Engineer: How does an antibody grip a surface where charged side chains sit beside a proline, a tyrosine and exposed backbone? That is the problem posed by this site on beta-L-arabinobiosidase (HypBA2) from Bifidobacterium longum subsp. longum.

The target sequence is: TNVDSASKSTTNVAKDADVTGTTYAEKDTNYPAKNAVDGKTVMESFWGTKGSENKTDTLNIKFKDGKQKIDDIRLYFYQSSSSQTISGYAEPANYKLEYQKDDGTWAPIADQVRTPNYAGANYNRIQFTPVETTTIRVTFTPQAGMAVGVKEIEAYNT

The starting Fv is: VH: QVQLVQSGAEVKKPGASVKVSCKAFGYTFTGHYLHWVRQAPGQGLEWVGWINPNSGDTNYAQKFQGRVTMTRDTSISTAYMELSRLRSDDTAVYYCARVRWGYEAFDIWGQGTMVTVSS VL: DIQMTQSPSSVSASVGDRVTIACRASQSISSYLNWYQQRPGKAPQLLIYAASSLQSGVPSRFSGSGSGTDFTLTINSLQPEDFATYYCQQSYYTPWTFGGGTKLEIK

The two are predicted to dock like this:
């Protein structure tokens, strides 16, 4: 997974990650958390929080290959439309990105540049000062009356 | 130079409204949430709410719901907080403050606007 | 709503002393705990964000620690300019909430 300092990896280190510890989605939803890391951005392959009574829900991503250096996260949201059979989903009102430190505690990922600045309906790119970690998590606050669907989360060292 | 510059002090009667402005300099106004925090004389800090300057969406502390309105004018990089049906216990310094992604903290504060409500 | 309990409410100390201020959240806030200094007549200023990260320009005698529910601000070798009120604040859940403040007085 390592490359020389002049060459950045194009490998998505979140693909097939261990999603154990994800709230709500693992036992309480028809759209389980593993759908967010399966490498597919198709409509029916998403982690969905519809039915959750939690104020927020957290997607937990433990990289399969252990500790990784990352500086680039990509989030793909599912958004319902009036013509779709799967209703009640919109991009979150807010999302928080954290990484796990070596001592097991969590810290916010600092110095984020978000494109777009607020959650976009589909594609979101978040660039930041590199961190080295085994695990990231993303905590979502839904829009009022809506649920959050995550088609995919990707992580890169670019 | 990154800064937030607020409108001047206000003296109001009970029952009136006040509108405080907060003009942003040196950063992309629509890229960060702007929050309002107040402090009564000799007291601690109290969160009033936030505005997303990009969308205009707001979130208010329950205590202020129905009396506060937060707006912005993106063409002049200015946010506003209007508080209506003023009471004497609304006397406070009102601050605007910026939050950056990844910090989740008030990294830049306006200088504050004193609002005095007295008969 | 997350209640933030800050102690002590005031402390009197001498220049050169080590001062510790505690902040407790009513439920876990991860590391989303910030510390502010407010000098008389001035707006608050950010000292520490994310529980332990020092804001640019803040002297290294300030440090923060903790995660979850229990947090501490430490000032080593207290200086005369540290006479101020200190607030903790959580940013994990809206509404964002502050501790009651700790007024630090220099003997």
């Amino acid at each position: 997974t390592n490359v020389d300092s002049a060459s950045k990896s194009t490998t998505n280190v979140a693909k097939d990650a261990d999603v154990t510890g994800t709230t709500y989605a693992e036992k309480d939803t028809n759209y389980p958390a593993k759908n967010a890391v399966d490498g597919k951005t198709v409509m029916e392959s998403f982690w969905g929080t519809k039915g959750s009574e939690n104020k927020t829900d957290t997607l937990n991503i433990k990289f399969k290959d252990g500790k990784q250096k990352i500086d680039d996260i990509r989030l793909y949201f599912y958004q319902s439309s009036s013509s779709q059979t799967i209703s009640g989903y919109a991009e979150p009102a807010n999302y928080k990105l954290e990484y796990q430190k070596d001592d097991g505690t969590w810290a916010p990922i600092a110095d984020q540049v978000r494109t777009p600045n607020y959650a976009g309906a589909n594609y979101n790119r978040i660039q930041f000062t590199p961190v080295e970690t085994t695990t990231i998590r993303v905590t979502f606050t839904p829009q009022a009356g809506m649920a959050v669907g995550v088609k995919e989360i990707e992580a890169y060292n670019t | 130079q990154v800064q937030l510059v607020q409108s001047g002090a206000e003296v109001k009667k009970p029952g009136a409204s006040v509108k405080v402005s907060c003009k942003a300099f040196g950063y992309t106004f629509t890229g960060h949430y702007l929050h309002w925090v107040r402090q009564a004389p000799g007291q601690g800090l109290e969160w009033v709410g936030w505005i997303n300057p990009n969308s205009g969406d707001t979130n208010y502390a329950q205590k202020f719901q129905g009396r506060v309105t937060m707006t912005r004018d993106t063409s002049i990089s200015t946010a506003y907080m209007e508080l209506s049906r003023l009471r004497s216990d609304d006397t406070a310094v009102y601050y605007c403050a910026r939050v950056r992604w990844g910090y989740e903290a008030f990294d830049i504060w306006g200088q504050g606007t004193m609002v005095t409500v007295s008969s | 709503d997350i209640q933030m309990t800050q102690s002590p409410s005031s402390v009197s100390a001498s220049v050169g002393d080590r001062v510790t201020i505690a902040c407790r959240a009513s439920q876990s806030i991860s590391s989303y705990l910030n510390w502010y200094q407010q000098r008389p007549g001035k707006a608050p200023q950010l000292l520490i964000y994310a529980a332990s990260s020092l804001q640019s320009g803040v002297p290294s005698r300030f440090s923060g620690s903790g995660s979850g529910t229990d947090f501490t601000l430490t000032i080593n070798s207290l200086q005369p300019e540290d006479f101020a009120t200190y607030y903790c604040q959580q940013s994990y859940y809206t509404p964002w909430t502050f501790g009651g403040g700790t007024k630090l007085e220099i003997k």

Analyst: It must cover nonpolar surface while giving buried polar groups partners. All structures and outcomes here are predicted, not measured. Numbering runs sequentially along each chain. Antibody residues carry HC (heavy chain) or LC (light chain); unmarked residues are the target's.

Engineer: Take HC Y33L, HC E104D, LC S53R and LC T94Y. HC Y33 hydrogen-bonds to the A93 backbone, and the LC T94 backbone to K55; the others lack steady contacts.

Analyst: That mutant scores below the start. The antibody docks differently, with HC L33 against G145 and M146, HC D104 paired with K50, LC R53 paired with E53 but near like-charged K27, and LC Y94 against S80 and S87. No single substitution can be blamed.

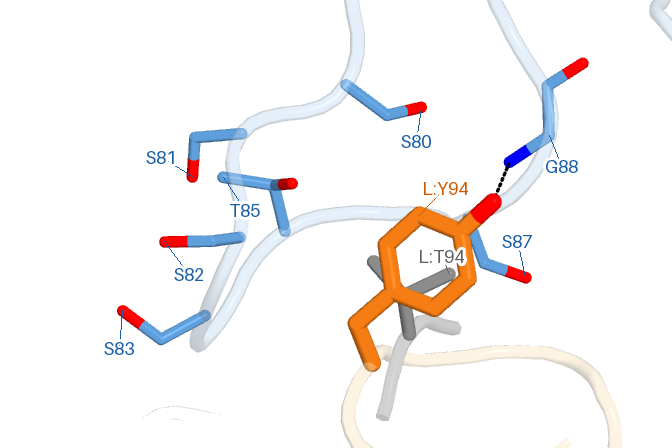
LC T94Y near S80 and S87, with the old binder overlaid on the new pose, the old side chain gray, the new orange and target residues blue. The close-ups each come from a single predicted structure, whose polar contacts are dashed; a bond that most other predictions lack is treated as absent in the text.

Engineer: What about HC D57N, LC Y92W and LC T94Y? HC D57 has no regular partner, LC Y92 rests on K96, and LC T94 bonds to K55.

Analyst: Predicted affinity is essentially unchanged. LC W92 spans K96, E98 and T139, LC Y94 meets T141, and HC N57 bonds to Q143. Losing the bond from HC Y103 to D111 may offset these gains.

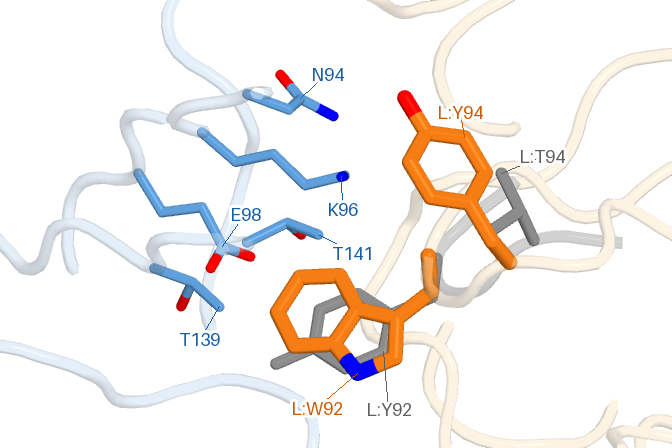
LC Y92W and LC T94Y with K96, E98, T139 and T141.

Engineer: And HC S55Y with HC E104D, where neither original holds the target steadily?

Analyst: The pair is predicted to bind far more weakly. No reliable arrangement emerges, so contacts cannot explain why.

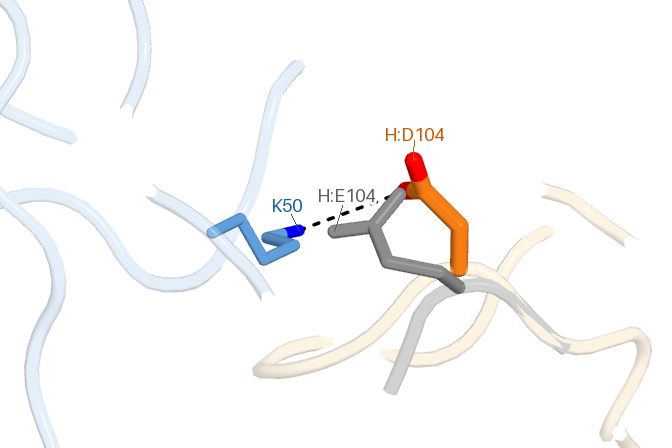
HC E104D near K50, with the old binder overlaid on the new pose.

Engineer: Suppose HC E104D accompanies HC Y33W, replacing the tyrosine bonded to A93.

Analyst: That scores far below the start, and its placement is uncertain. The larger ring may crowd the interface, but its effect isn't isolated.

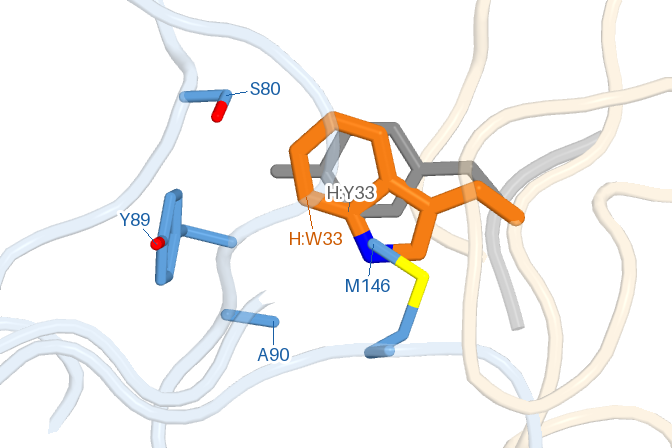
HC Y33W near Y89 and M146, with the old binder overlaid on the new pose.

Engineer: How about HC N59Y with HC E104D, both at positions without lasting contacts?

Analyst: Predicted affinity is probably lower. HC D104 gains a salt bridge to K96 and a hydrogen bond to N94, while HC Y59 finds no partner. Those contacts don't explain a decline.

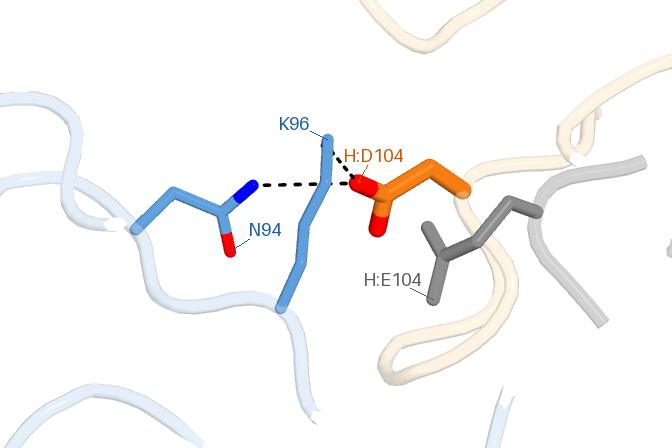
HC E104D with N94 and K96.

Engineer: Consider LC Q27E and LC Y92W. The glutamine is unengaged, and the tyrosine lies on K96.

Analyst: This is predicted to bind more tightly and becomes the best design so far. LC W92 covers K96, E98 and T139, and HC R100 pairs with D111. The broader ring plausibly suits the carbon portions of those side chains. However, its earlier combination brings no net gain, and LC E27 could contribute without direct contact.

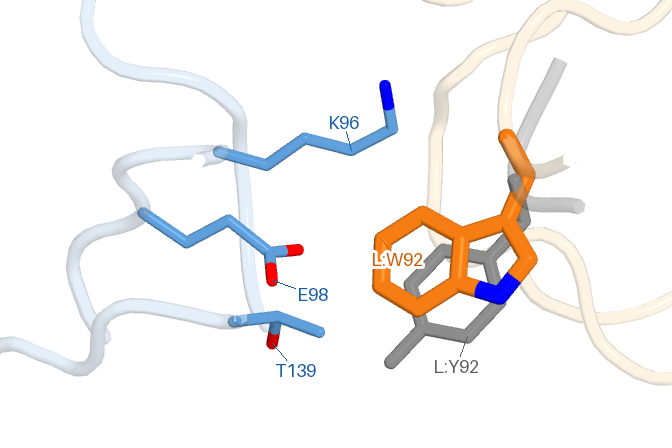
LC Y92W with K96, E98 and T139.

Engineer: From there, try HC G102L, HC E104W, LC A50L and LC Y93P. In order, the originals graze P108 and Q112, graze N94 and K96, rest on P108, and lie against K55 and T56.

Analyst: Together they are expected to reduce affinity sharply, with no dependable docking. Three enlarged side chains may overfill the interface, or proline may distort its loop.

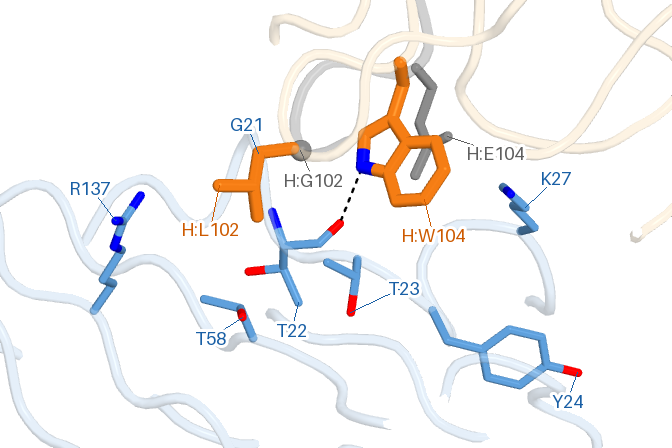
HC E104W and HC G102L near Y24 and K27, with the old binder overlaid on the new pose.

Engineer: What of HC Y33G, HC D57N, HC E104D, LC S53R and LC T94Y? HC Y33 now only brushes A93, N117 and Y118, and HC E104 brushes N94 and K96. The rest have no stable contacts.

Analyst: This mutant comes out ahead in the prediction, and all five carry forward. HC D104 forms a salt bridge with K96 and LC R53 meets A110, though HC R100 loses D111. That K96 bridge also appears in a probable loser, so it may need help, perhaps from the room HC G33 leaves.

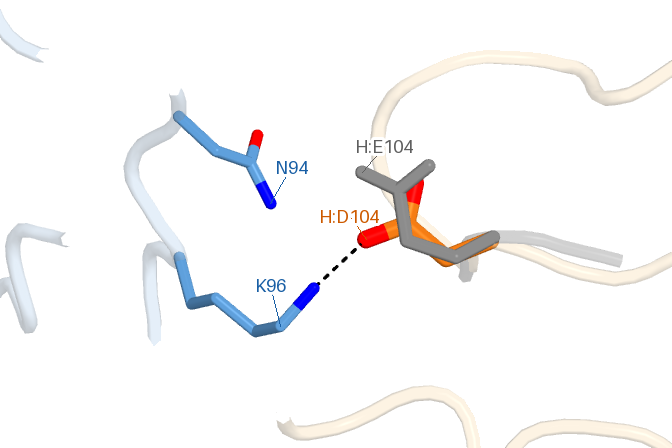
HC E104D beside N94 and K96.

Engineer: Now take LC S30N, LC R53H and LC W92I. The serine bonds to E98, the arginine touches A110, and the tryptophan covers K96 and T139.

Analyst: Predicted affinity is much lower, and the complex has no trustworthy geometry. Giving up both the broad ring and the small hydroxyl partner for E98 may be responsible.

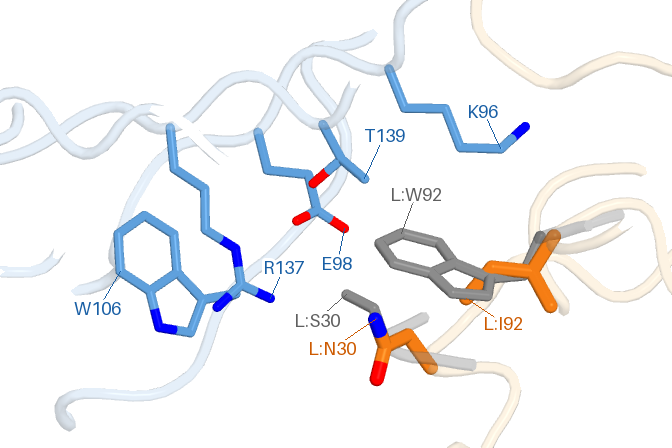
LC W92I and LC S30N with K96, E98, R137 and T139.

Engineer: And HC W101S with HC D104Q? The tryptophan leans on N117, and the aspartate pairs with K96.

Analyst: They score far below the best design so far. No convincing binding mode appears, plausibly because this loop, CDR-H3, loses a large packing surface and a complementary charge together.

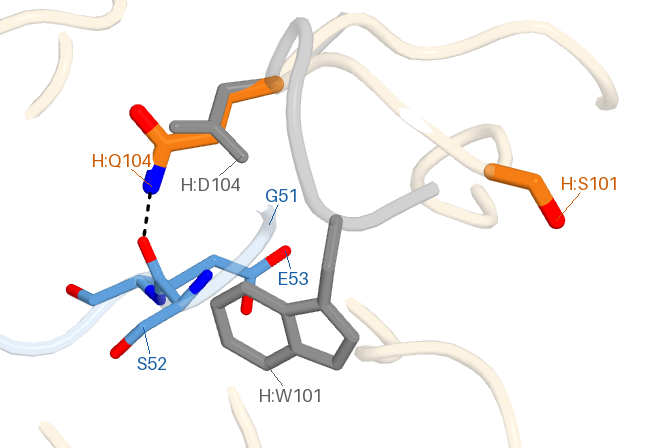
HC D104Q and HC W101S near G51, S52 and E53, with the old binder overlaid on the new pose.

Engineer: What does HC G33A do alone, given that the glycine has no steady contact?

Analyst: It scores about level, so glycine stays. Alanine also lacks a partner, while HC Y103 settles against D111. A methyl group seems tolerated.

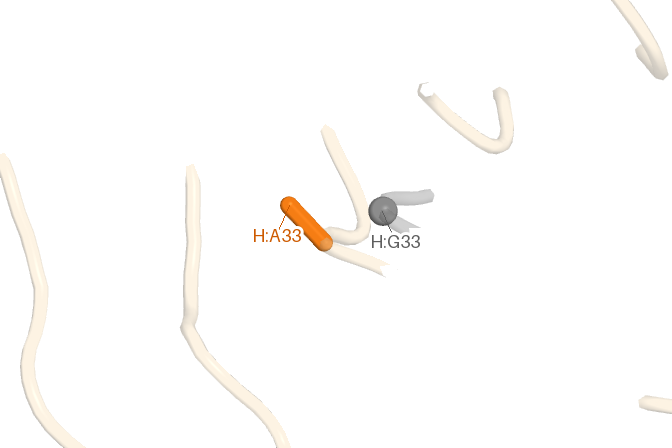
HC G33A, with no target residue near enough to draw.

Engineer: Try HC G33S, LC Y93T and LC W96Y. Only LC Y93 has regular contacts, with K55 and T56.

Analyst: These are expected to enhance affinity, and all are kept. LC Y96 hydrogen-bonds to N94, LC T93 only skims K55 and T56, and HC S33 stays unengaged. HC W50 gains A93, while HC Y103 meets P108 and bonds to the I109 backbone. The new tyrosine hydroxyl and better seating may both help.

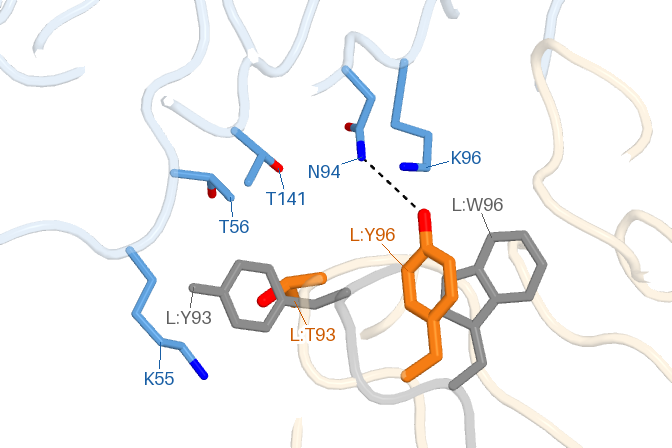
LC Y93T and LC W96Y with K55, T56 and N94.

Engineer: How about HC S33A, HC R100Y and LC A50Y? The first two lack firm contacts, and LC A50 grazes P108.

Analyst: That mutant falls far behind in the prediction. LC Y50 lies on P108 and bonds to the I109 backbone, while HC Y103 loses its I109 bond and LC Y94 its N94 bond. LC Y50 appears to compete with HC Y103.

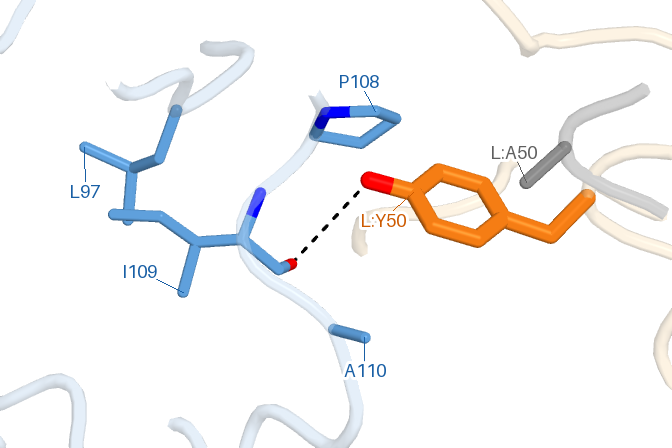
LC A50Y with P108, I109 and A110.

Engineer: And just HC S33A and HC R100Y, at those two unengaged positions?

Analyst: Predicted affinity is slightly higher, making this the best design so far. Neither contacts the target steadily, though the LC Y94 backbone gains a bond to K55, so the cause is unclear. The comparison does tie the previous mutant's drop to LC A50Y.

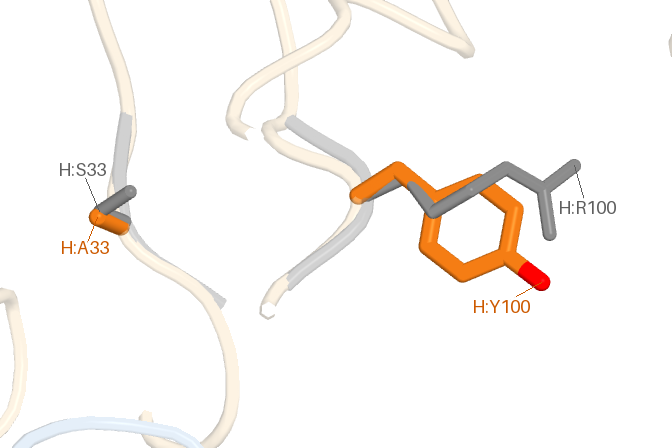
HC S33A and HC R100Y, with no target residue near enough to draw.

Engineer: What about HC N52Y, where asparagine sits against Y118?

Analyst: It is predicted to bind more weakly. The tyrosine still meets Y118, and LC D1 pairs with K55, but HC N54 loses its packing against Y118 and HC N57 its bond to Q143. The extra bulk probably displaces its loop neighbours.

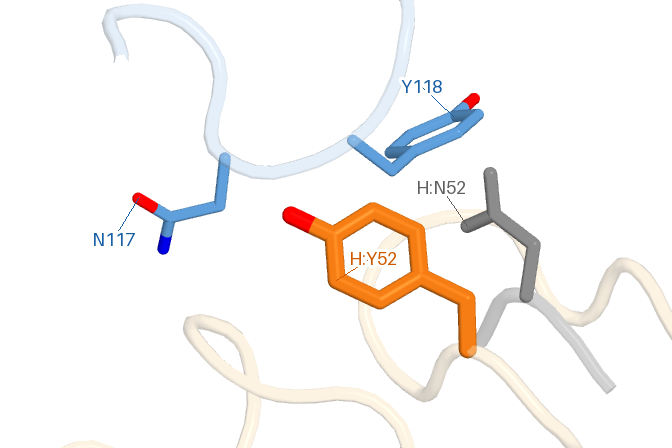
HC N52Y with N117 and Y118.

Engineer: And HC N59I, replacing an asparagine with no consistent partner?

Analyst: The prediction is roughly a tie, so asparagine remains. Isoleucine just brushes A93, apparently too lightly to matter.

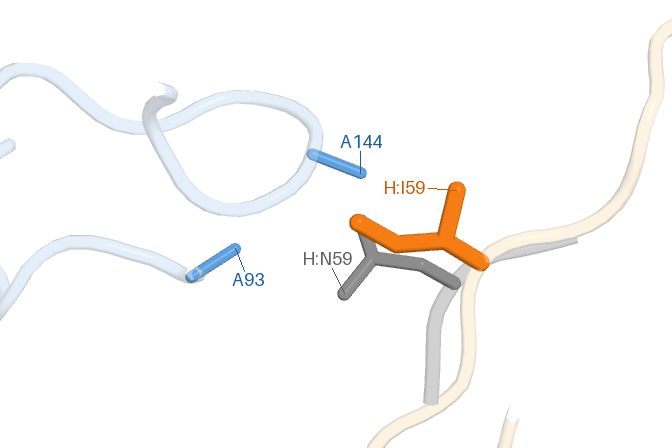
HC N59I with A93 and A144.

Engineer: Consider HC A33F, HC N52H and HC V99I. Only HC N52 engages the target, at Y118.

Analyst: This scores far below the best design so far. Both new rings press on Y118, and HC I99 has no partner. Despite gains at HC W101 and HC Y103, the same HC N54 and HC N57 contacts vanish, again suggesting crowding.

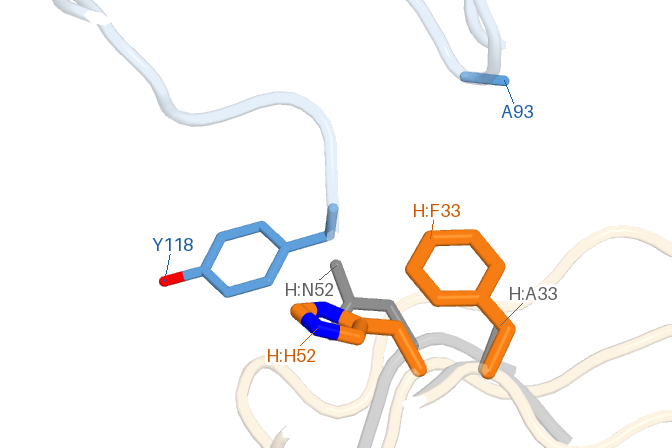
HC N52H and HC A33F with A93 and Y118.

Engineer: Which design is best overall?

Analyst: The mutant that adds only HC S33A and HC R100Y to its predecessor. It is predicted to bind far more tightly than the start, with a confidently modelled interface. Altogether it carries HC Y33A, HC D57N, HC R100Y, HC E104D, LC Q27E, LC S53R, LC Y92W, LC Y93T, LC T94Y and LC W96Y.

Its sequence is: VH: QVQLVQSGAEVKKPGASVKVSCKAFGYTFTGHALHWVRQAPGQGLEWVGWINPNSGNTNYAQKFQGRVTMTRDTSISTAYMELSRLRSDDTAVYYCARVYWGYDAFDIWGQGTMVTVSS VL: DIQMTQSPSSVSASVGDRVTIACRASESISSYLNWYQQRPGKAPQLLIYAASRLQSGVPSRFSGSGSGTDFTLTINSLQPEDFATYYCQQSWTYPYTFGGGTKLEIK

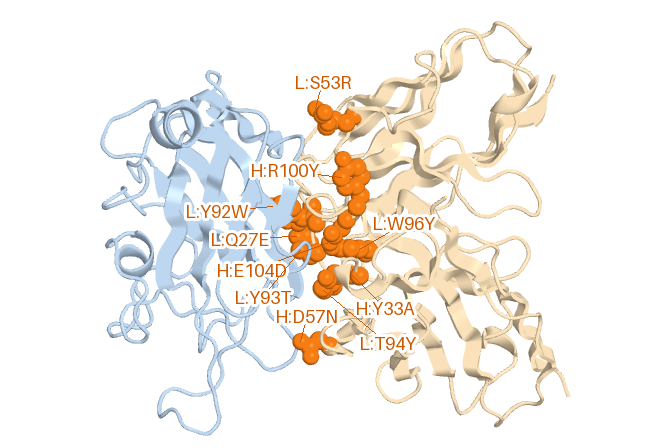
The whole final complex, with the target pale blue, the binder pale orange and side chains differing from the start as orange spheres.

Engineer: What does this target want from a binder?

Analyst: The predictions favor aromatic cover with well-placed polar partners. LC Y32 and LC W92 lie across K96 and E98, HC W101 meets N117 and Y118, and HC W50 covers A93. Tyrosine can both pack and hydrogen-bond: HC Y103 rests on P108 and bonds to the I109 and D111 backbones, while LC Y94 rests on T141 and bonds to N94.

Charges are matched by HC D104 at K96 and LC R53 at D111. Compact polar residues complete the interface, with LC S30 at E98, HC N52 and HC N54 at Y118, and HC N57 at Q143.

The predictions also lean toward a small residue at HC 33. They disfavor tyrosine at LC 50 or HC 52, where the ring touches the target but other residues lose hydrogen bonds. Replacing HC W101, HC D104 or LC W92 also looks costly, although that evidence comes only from combined substitutions.